Engineer: The target is a bacterial plasmid stabilization protein: MYKIFPYKKAVKYYESLDDKTAKRVNNAIEAISKNPFEGAHIKRLRGTHEGKYRYAVGDLRIVYRVNAEDKTILIEAIGPRGDIYK

The starting nanobody, numbered sequentially along its chain, is: QVQLVETGGGLVQPGGSLRLSCAASGFLLVFSSMGWARQVPGKGLEWVSRIDTDGNTYYQDSVKGRFTISRDNAKSTVYLQMNSLKPEDTAVYYCAKVKADDPDLWTLWGQGTQVTVSS

The two are predicted to dock like this:
Amino acid sequence: MYKIFPYKKAVKYYESLDDKTAKRVNNAIEAISKNPFEGAHIKRLRGTHEGKYRYAVGDLRIVYRVNAEDKTILIEAIGPRGDIYK
Amino acid sequence: QVQLVETGGGLVQPGGSLRLSCAASGFLLVFSSMGWARQVPGKGLEWVSRIDTDGNTYYQDSVKGRFTISRDNAKSTVYLQMNSLKPEDTAVYYCAKVKADDPDLWTLWGQGTQVTVSS
Repeated sequence: MYKIFPYKKAVKYYESLDDKTAKRVNNAIEAISKNPFEGAHIKRLRGTHEGKYRYAVGDLRIVYRVNAEDKTILIEAIGPRGDIYK
Repeated sequence: QVQLVETGGGLVQPGGSLRLSCAASGFLLVFSSMGWARQVPGKGLEWVSRIDTDGNTYYQDSVKGRFTISRDNAKSTVYLQMNSLKPEDTAVYYCAKVKADDPDLWTLWGQGTQVTVSS
């Protein structure tokens, strides 16, 4: 399994979630840690976000990168799909 | 089912050591800042230590150099190593989540574990 390292803004957003939504995000983070590259909820991002991935949780997106050398997943942001890709 | 459970308290003589453990469940420890507070008889609740998501640690002046907070995210556990214990360290020790951008906002508390330092 990969180690998780959340960026500060991802931590802030996670803390703003109600319990039900946080639980869904918890499950998503676990899934990402087991296989960050492939899954129905995962897409590889392009353009200005080349090299990053996103995991879809309903209306939310988890944006992350993978540091293969350390086997670490950098959770860069969590947020609504309309806002997250900036 | 979000829960914090403290263990490791007990009776110890002055100068002794204890290691407290705080087992977390129902939330991602790695996304959380965590802290220890204590309820000292006759003085109420006071913060002791906290650890942020980057691993930075903070201590109240009275415990600096004697207490060490740490975390093991893989085991979902936070620790407080207490060395050179003094009678004034006698308290119920609580583990809690601390809001990452507001270190004065402590949420989600455990049940506490008693530490008694006495001859």

All structures and binding effects here come from computation rather than measurement.

What happens with Phe31 to Lys, in the binder's CDR1?

Analyst: Phe31 nestles among the target's Pro6, Ala10, Val11, Tyr14, Ile29, Ile75 and Ile78. The edit is predicted to be severely damaging, so the starting design remains the current lead. No reliable bound arrangement emerges, probably because burying a charge in such a nonpolar pocket is costly.

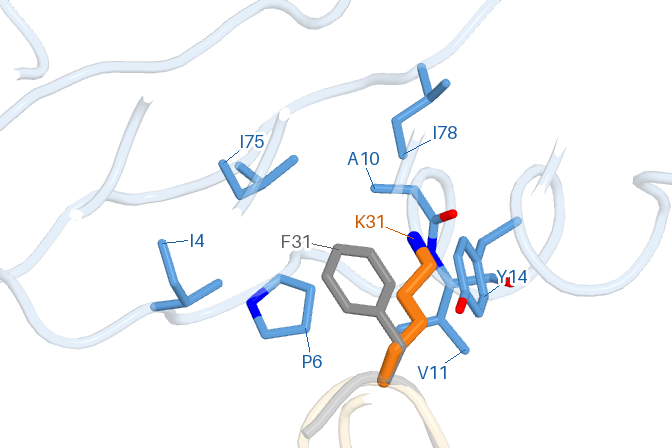
Binder Phe31 (gray) to Lys (orange), overlaid on the earlier pose, with target residues including Pro6, Val11 and Tyr14 in blue. Here and below, any dashes link polar atoms that lie close in one sampled model; the description keeps to bonds found in a majority of the models.

Engineer: What about Ala100 to Val, in CDR3?

Analyst: Ala100 makes a backbone hydrogen bond to the target's Glu15. The modelled interface improves, and this variant becomes the current lead. Valine keeps that bond and adds packing against target Lys8, Val11 and Glu15. Its two extra carbons likely cover a stretch of helix that alanine cannot reach.

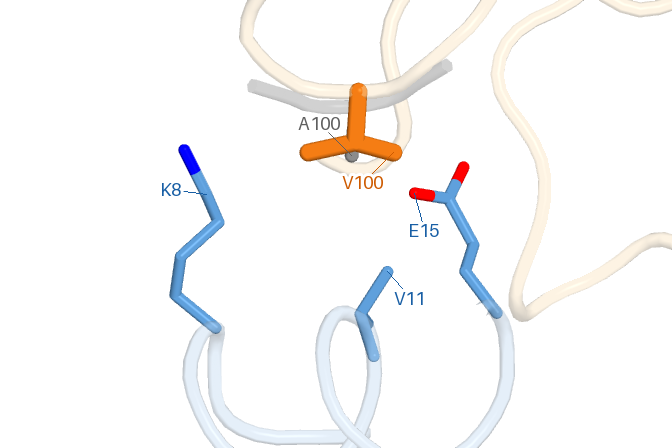
Binder Ala100 to Val, with target Lys8, Val11 and Glu15.

Engineer: And Val30 to Ala, in CDR1?

Analyst: Val30 rests against Ile4 on a target strand. Computed binding goes up, so Ala30 joins Val100 in the current lead. Alanine still touches Ile4. The smaller side chain may fit more easily, but the contacts alone do not explain the gain.

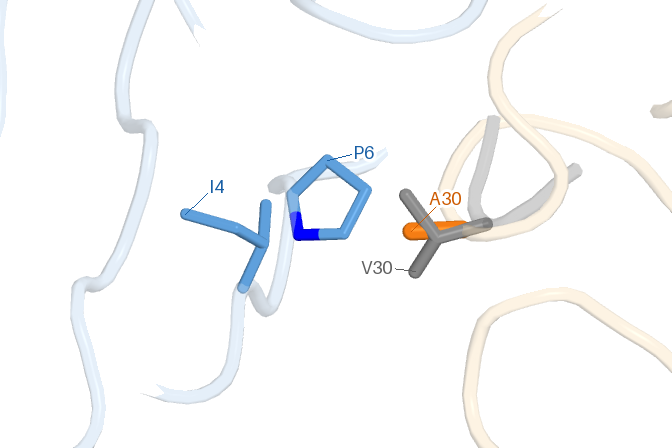
Binder Val30 to Ala, with target Ile4 and Pro6.

Engineer: How does Asp54 to Thr fare, in CDR2?

Analyst: Asp54 only grazes the target's Phe5 and Lys8. The edit is predicted to be tolerated, with essentially no change, and is not carried forward. Threonine settles against Phe5, but that contact apparently offers no net benefit.

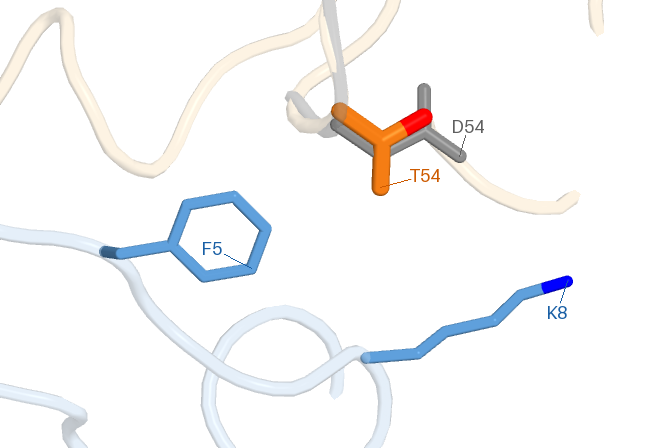
Binder Asp54 to Thr, with target Phe5 and Lys8.

Engineer: What does Val100 to Lys do?

Analyst: The binder's Val100 lies against target Lys8, Val11 and Glu15, with its backbone bonded to Glu15. The edit is predicted to destabilize the complex greatly, so valine stays. The variant cannot be placed on the target with confidence. Although Glu15 offers an opposite charge, a long lysine may lose the compact packing and be repelled by target Lys8 and Lys12.

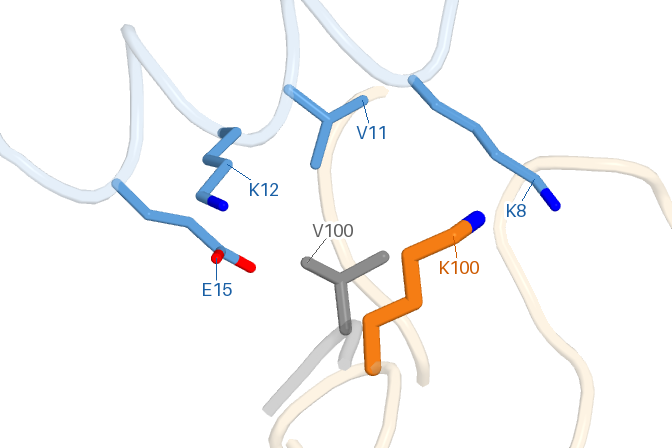
Binder Val100 to Lys, with target Lys8, Val11, Lys12 and Glu15.

Engineer: What about Leu28 to Ile, in CDR1?

Analyst: Leu28 contacts the target's Tyr14, Asn26 and Ile29, and its backbone hydrogen-bonds to Tyr14. The modelled interaction gets much weaker, and leucine is kept. Isoleucine still reaches Asn26 and Ile29 but loses both interactions with Tyr14 in this model. Branching closer to the backbone may fit poorly between these helical residues.

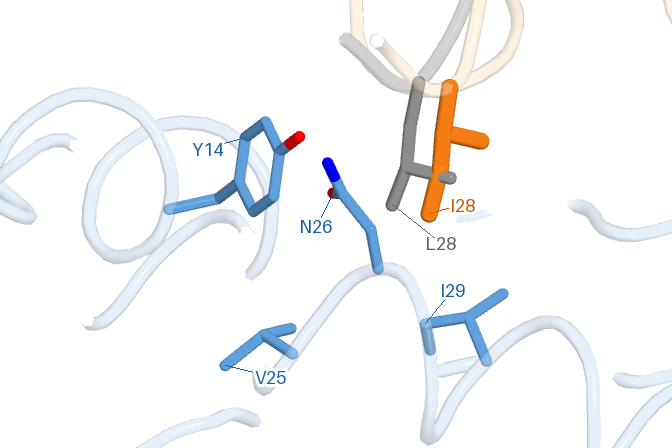
Binder Leu28 to Ile, with target Tyr14, Val25, Asn26 and Ile29.

Engineer: And Phe31 to Leu?

Analyst: The binder's Phe31 spans a pocket formed by the target's helices and strands. Computed binding goes down, leaving the current lead in place. Leucine retains target Pro6, Tyr14 and Ile29 but gives up Ala10, Val11, Ile75 and Ile78, suggesting that it is too small to fill the space. The salt bridge from binder Lys99 to target Glu15 also disappears.

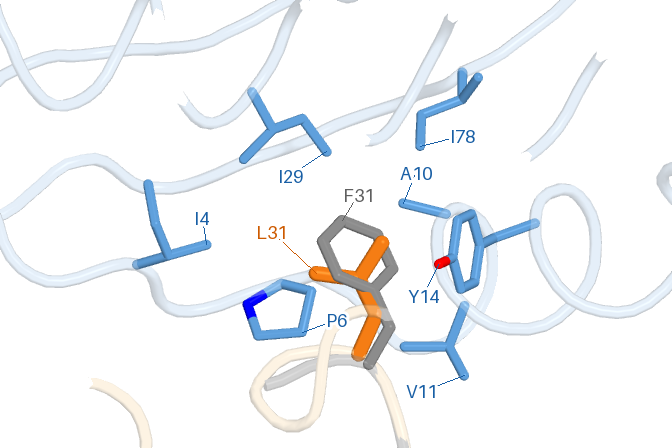
Binder Phe31 to Leu, with target residues including Pro6, Tyr14 and Ile29.

Engineer: How does Leu28 to Thr compare with the current lead?

Analyst: Leu28 supplies packing against target Tyr14, Asn26 and Ile29, plus the backbone bond to Tyr14. The modelled interface deteriorates sharply, and the edit is dropped. Threonine preserves the backbone bond and adds a hydrogen bond to Asn26, but the packing is gone. A new polar contact seemingly cannot replace leucine's nonpolar fit.

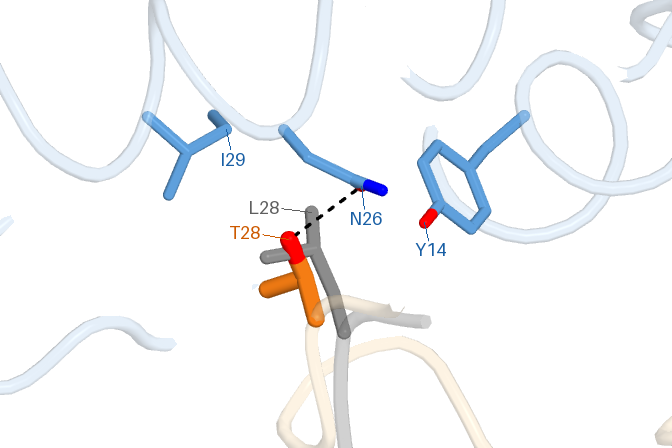
Binder Leu28 to Thr, with target Tyr14, Asn26 and Ile29.

Engineer: What happens with Asp101 to Glu, in CDR3?

Analyst: Asp101 sits against the target's Lys12 and forms a salt bridge with it. The edit is predicted to be damaging, so aspartate stays. Glutamate touches Lys12 without the bridge. Binder Ala30 also loses contact with target Ile4, and binder Lys99 loses its bridge to target Glu15. The charge is the same, so the extra length probably misplaces the carboxylate.

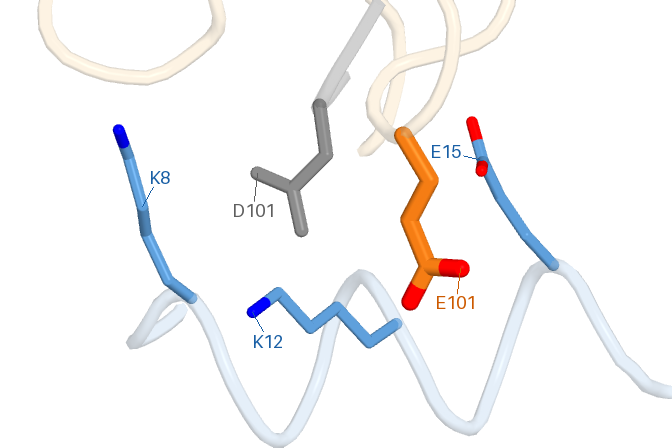
Binder Asp101 to Glu, with target Lys8, Lys12 and Glu15.

Engineer: And Asp101 to Gly?

Analyst: The starting point is again aspartate paired with target Lys12. The modelled interaction gets weaker, and the current lead is unchanged. Glycine makes no lasting contact with the target. Both replacements lose the salt bridge, which suggests that this pairing matters.

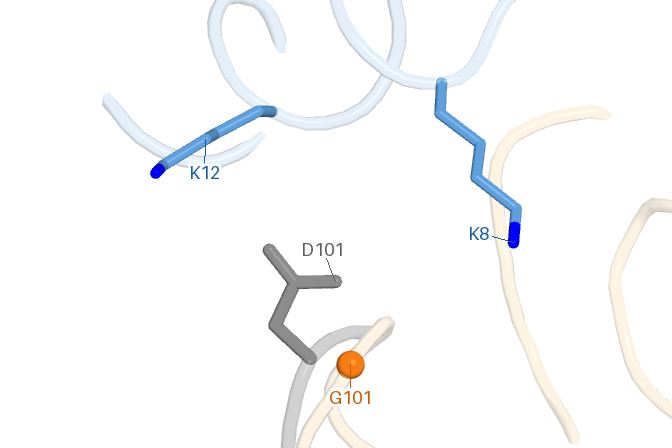
Binder Asp101 to Gly, with target Lys8 and Lys12.

Engineer: What does Phe31 to Ile do?

Analyst: Phe31 reaches from target Val11 and Tyr14 on a helix to Ile75 and Ile78 on the strand side of the pocket. Computed binding goes down steeply, so phenylalanine is retained. The variant has no dependable docked position. Isoleucine is hydrophobic too, but its shorter, branched shape is probably a poor substitute for a flat ring.

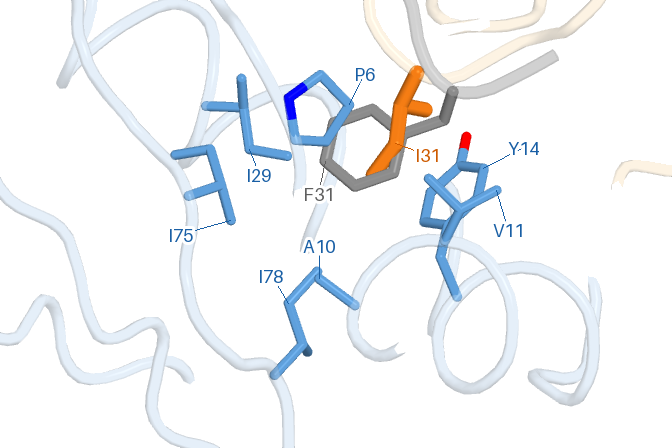
Binder Phe31 to Ile, with target residues including Val11, Tyr14, Ile75 and Ile78.

Engineer: What about Phe31 to His?

Analyst: The phenyl ring has largely nonpolar target neighbours, including Pro6, Ala10 and Ile29. The edit is predicted to destabilize the complex severely and is not kept. No convincing binding geometry is found. Histidine offers a ring, but a smaller one whose nitrogens likely lack hydrogen-bond partners in this pocket.

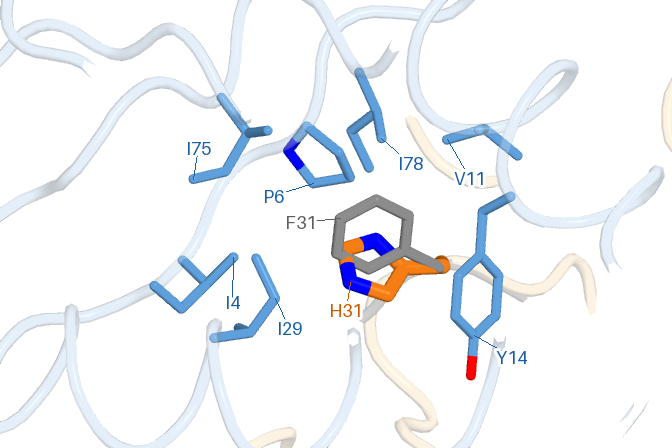
Binder Phe31 to His, overlaid on the earlier pose, with target residues including Pro6, Tyr14 and Ile29.

Engineer: How does Ser32 to Thr fare, in CDR1?

Analyst: Ser32 has no persistent contact with the target. The edit is predicted to be advantageous, and Thr32 enters the current lead alongside Ala30 and Val100. Threonine has no such contact either, so the contacts leave the gain unexplained. It might help shape the loop next to binder Phe31.

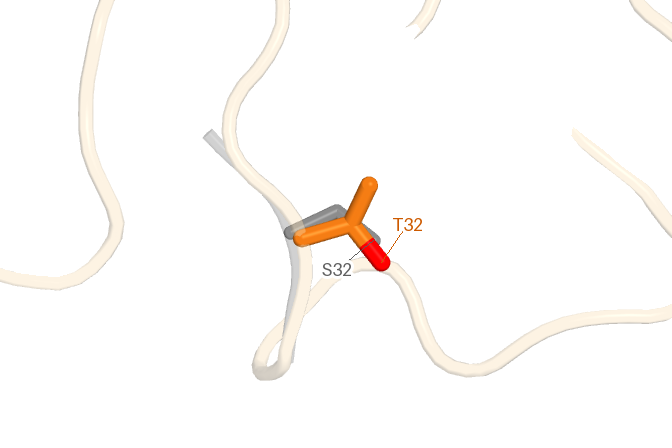
Binder Ser32 to Thr, with no target residue near enough to draw.

Engineer: With Thr32 in place, what does Leu28 to Ile do?

Analyst: Leu28 still lies against target Tyr14, Asn26 and Ile29, with its backbone bonded to Tyr14. The modelled interface deteriorates greatly, so leucine stays. This time isoleucine keeps all those contacts, and binder Asp54 gains a salt bridge to target Lys8. The contacts do not account for this result, and losing Tyr14 cannot be the general explanation for isoleucine's poor showing.

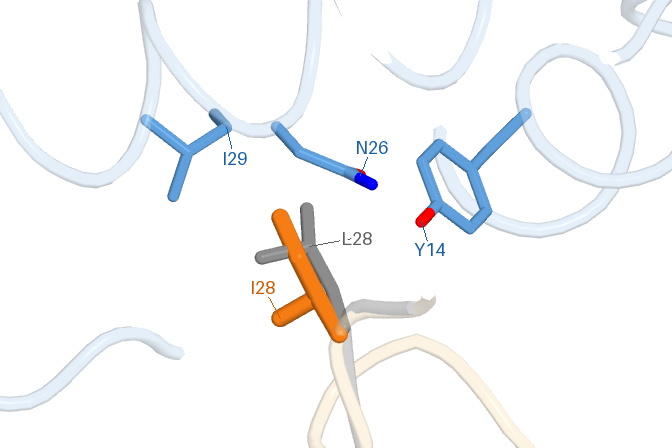
Binder Leu28 to Ile, with target Tyr14, Asn26 and Ile29.

Engineer: And Phe31 to His in this background?

Analyst: Phe31 occupies the same target pocket around Pro6, Val11 and Tyr14. The edit is again predicted to be highly damaging, and the current lead holds. The bound arrangement is once more uncertain, consistent with a pocket that disfavors a polar ring.

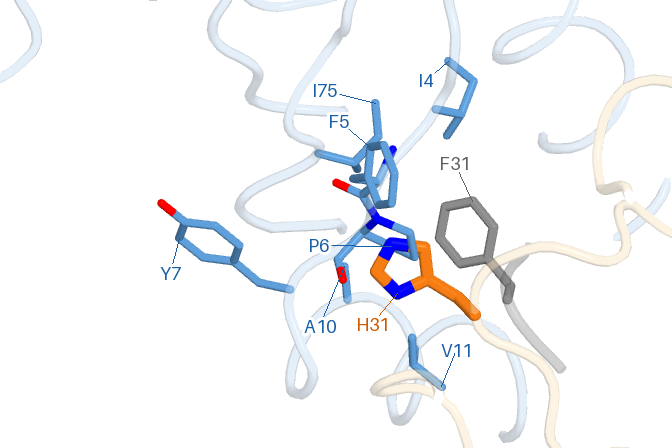
Binder Phe31 to His, overlaid on the earlier pose, with target residues including Pro6, Ala10 and Val11.

Engineer: What about Phe31 to Leu alongside Thr32?

Analyst: Phe31 touches target Pro6, Ala10, Val11, Tyr14, Ile29, Ile75 and Ile78 as before. The modelled interaction gets far weaker, and the edit is set aside. Leucine again reaches only Pro6, Tyr14 and Ile29. Binder Thr53 picks up target Pro6, while binder Leu28 loses its packing against target Tyr14. An underfilled pocket may let the neighbouring contacts shift.

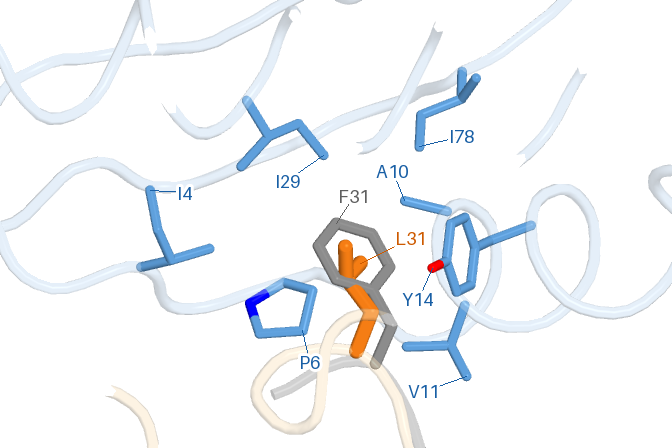
Binder Phe31 to Leu, with target residues including Pro6, Val11, Tyr14 and Ile29.

Engineer: What happens with Lys99 to Asp, in CDR3?

Analyst: Lys99 forms a salt bridge with the target's Glu15. Computed binding goes down sharply, so lysine is kept. Aspartate puts a negative charge near Glu15, and binder Val100 loses its backbone bond to that residue. Repulsion probably replaces attraction and disturbs the adjoining loop.

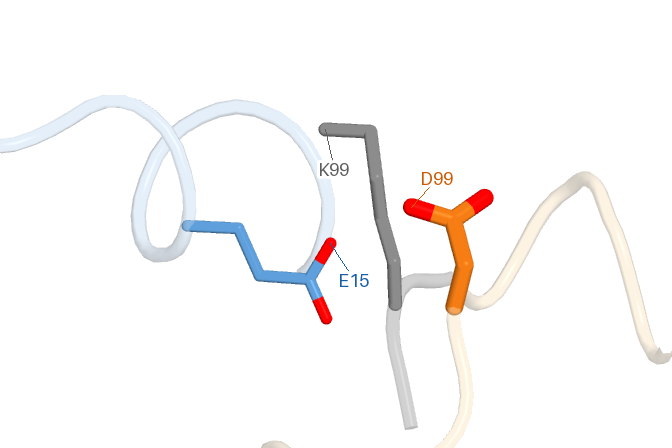
Binder Lys99 to Asp, with target Glu15.

Engineer: Which design comes out best overall?

Analyst: It combines Val30 to Ala, Ser32 to Thr and Ala100 to Val. Its predicted binding is far better than that of the starting design, with moderate confidence in the modelled interface. Its sequence is: QVQLVETGGGLVQPGGSLRLSCAASGFLLAFTSMGWARQVPGKGLEWVSRIDTDGNTYYQDSVKGRFTISRDNAKSTVYLQMNSLKPEDTAVYYCAKVKVDDPDLWTLWGQGTQVTVSS

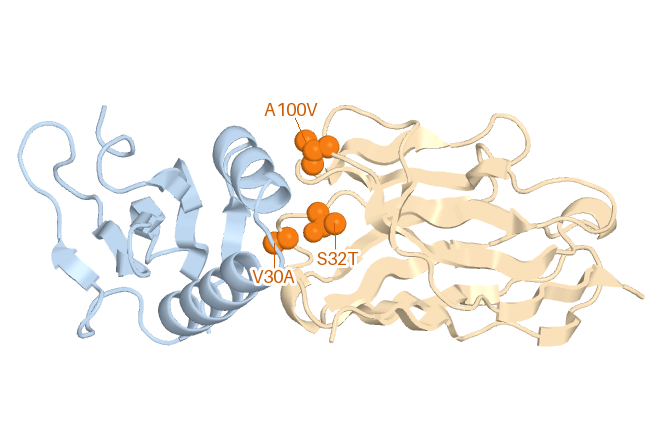
The whole final complex, with the target pale blue, the binder pale orange and the side chains that differ from the start as orange spheres.

Engineer: What does this target want from a binder?

Analyst: The predictions favor a closely fitted hydrophobic anchor in CDR1. Binder Phe31 fills the pocket between the target's helices and strands, while binder Leu28 lies against target Tyr14, Asn26 and Ile29. Nearby on the binder, alanine is preferred to valine at 30 and threonine to serine at 32, for reasons the contacts do not reveal. Position 54 in CDR2 accepts either aspartate or threonine.

In CDR3, they favor side chains that complement the target helix: positive Lys99 for target Glu15, compact nonpolar Val100 against target Lys8, Val11 and Glu15, and short, negative Asp101 for target Lys12.

They argue against charged, polar or smaller aliphatic residues at binder position 31, branching next to the backbone at 28, a negative charge at 99, lysine at 100, and lengthening or removing the side chain at 101.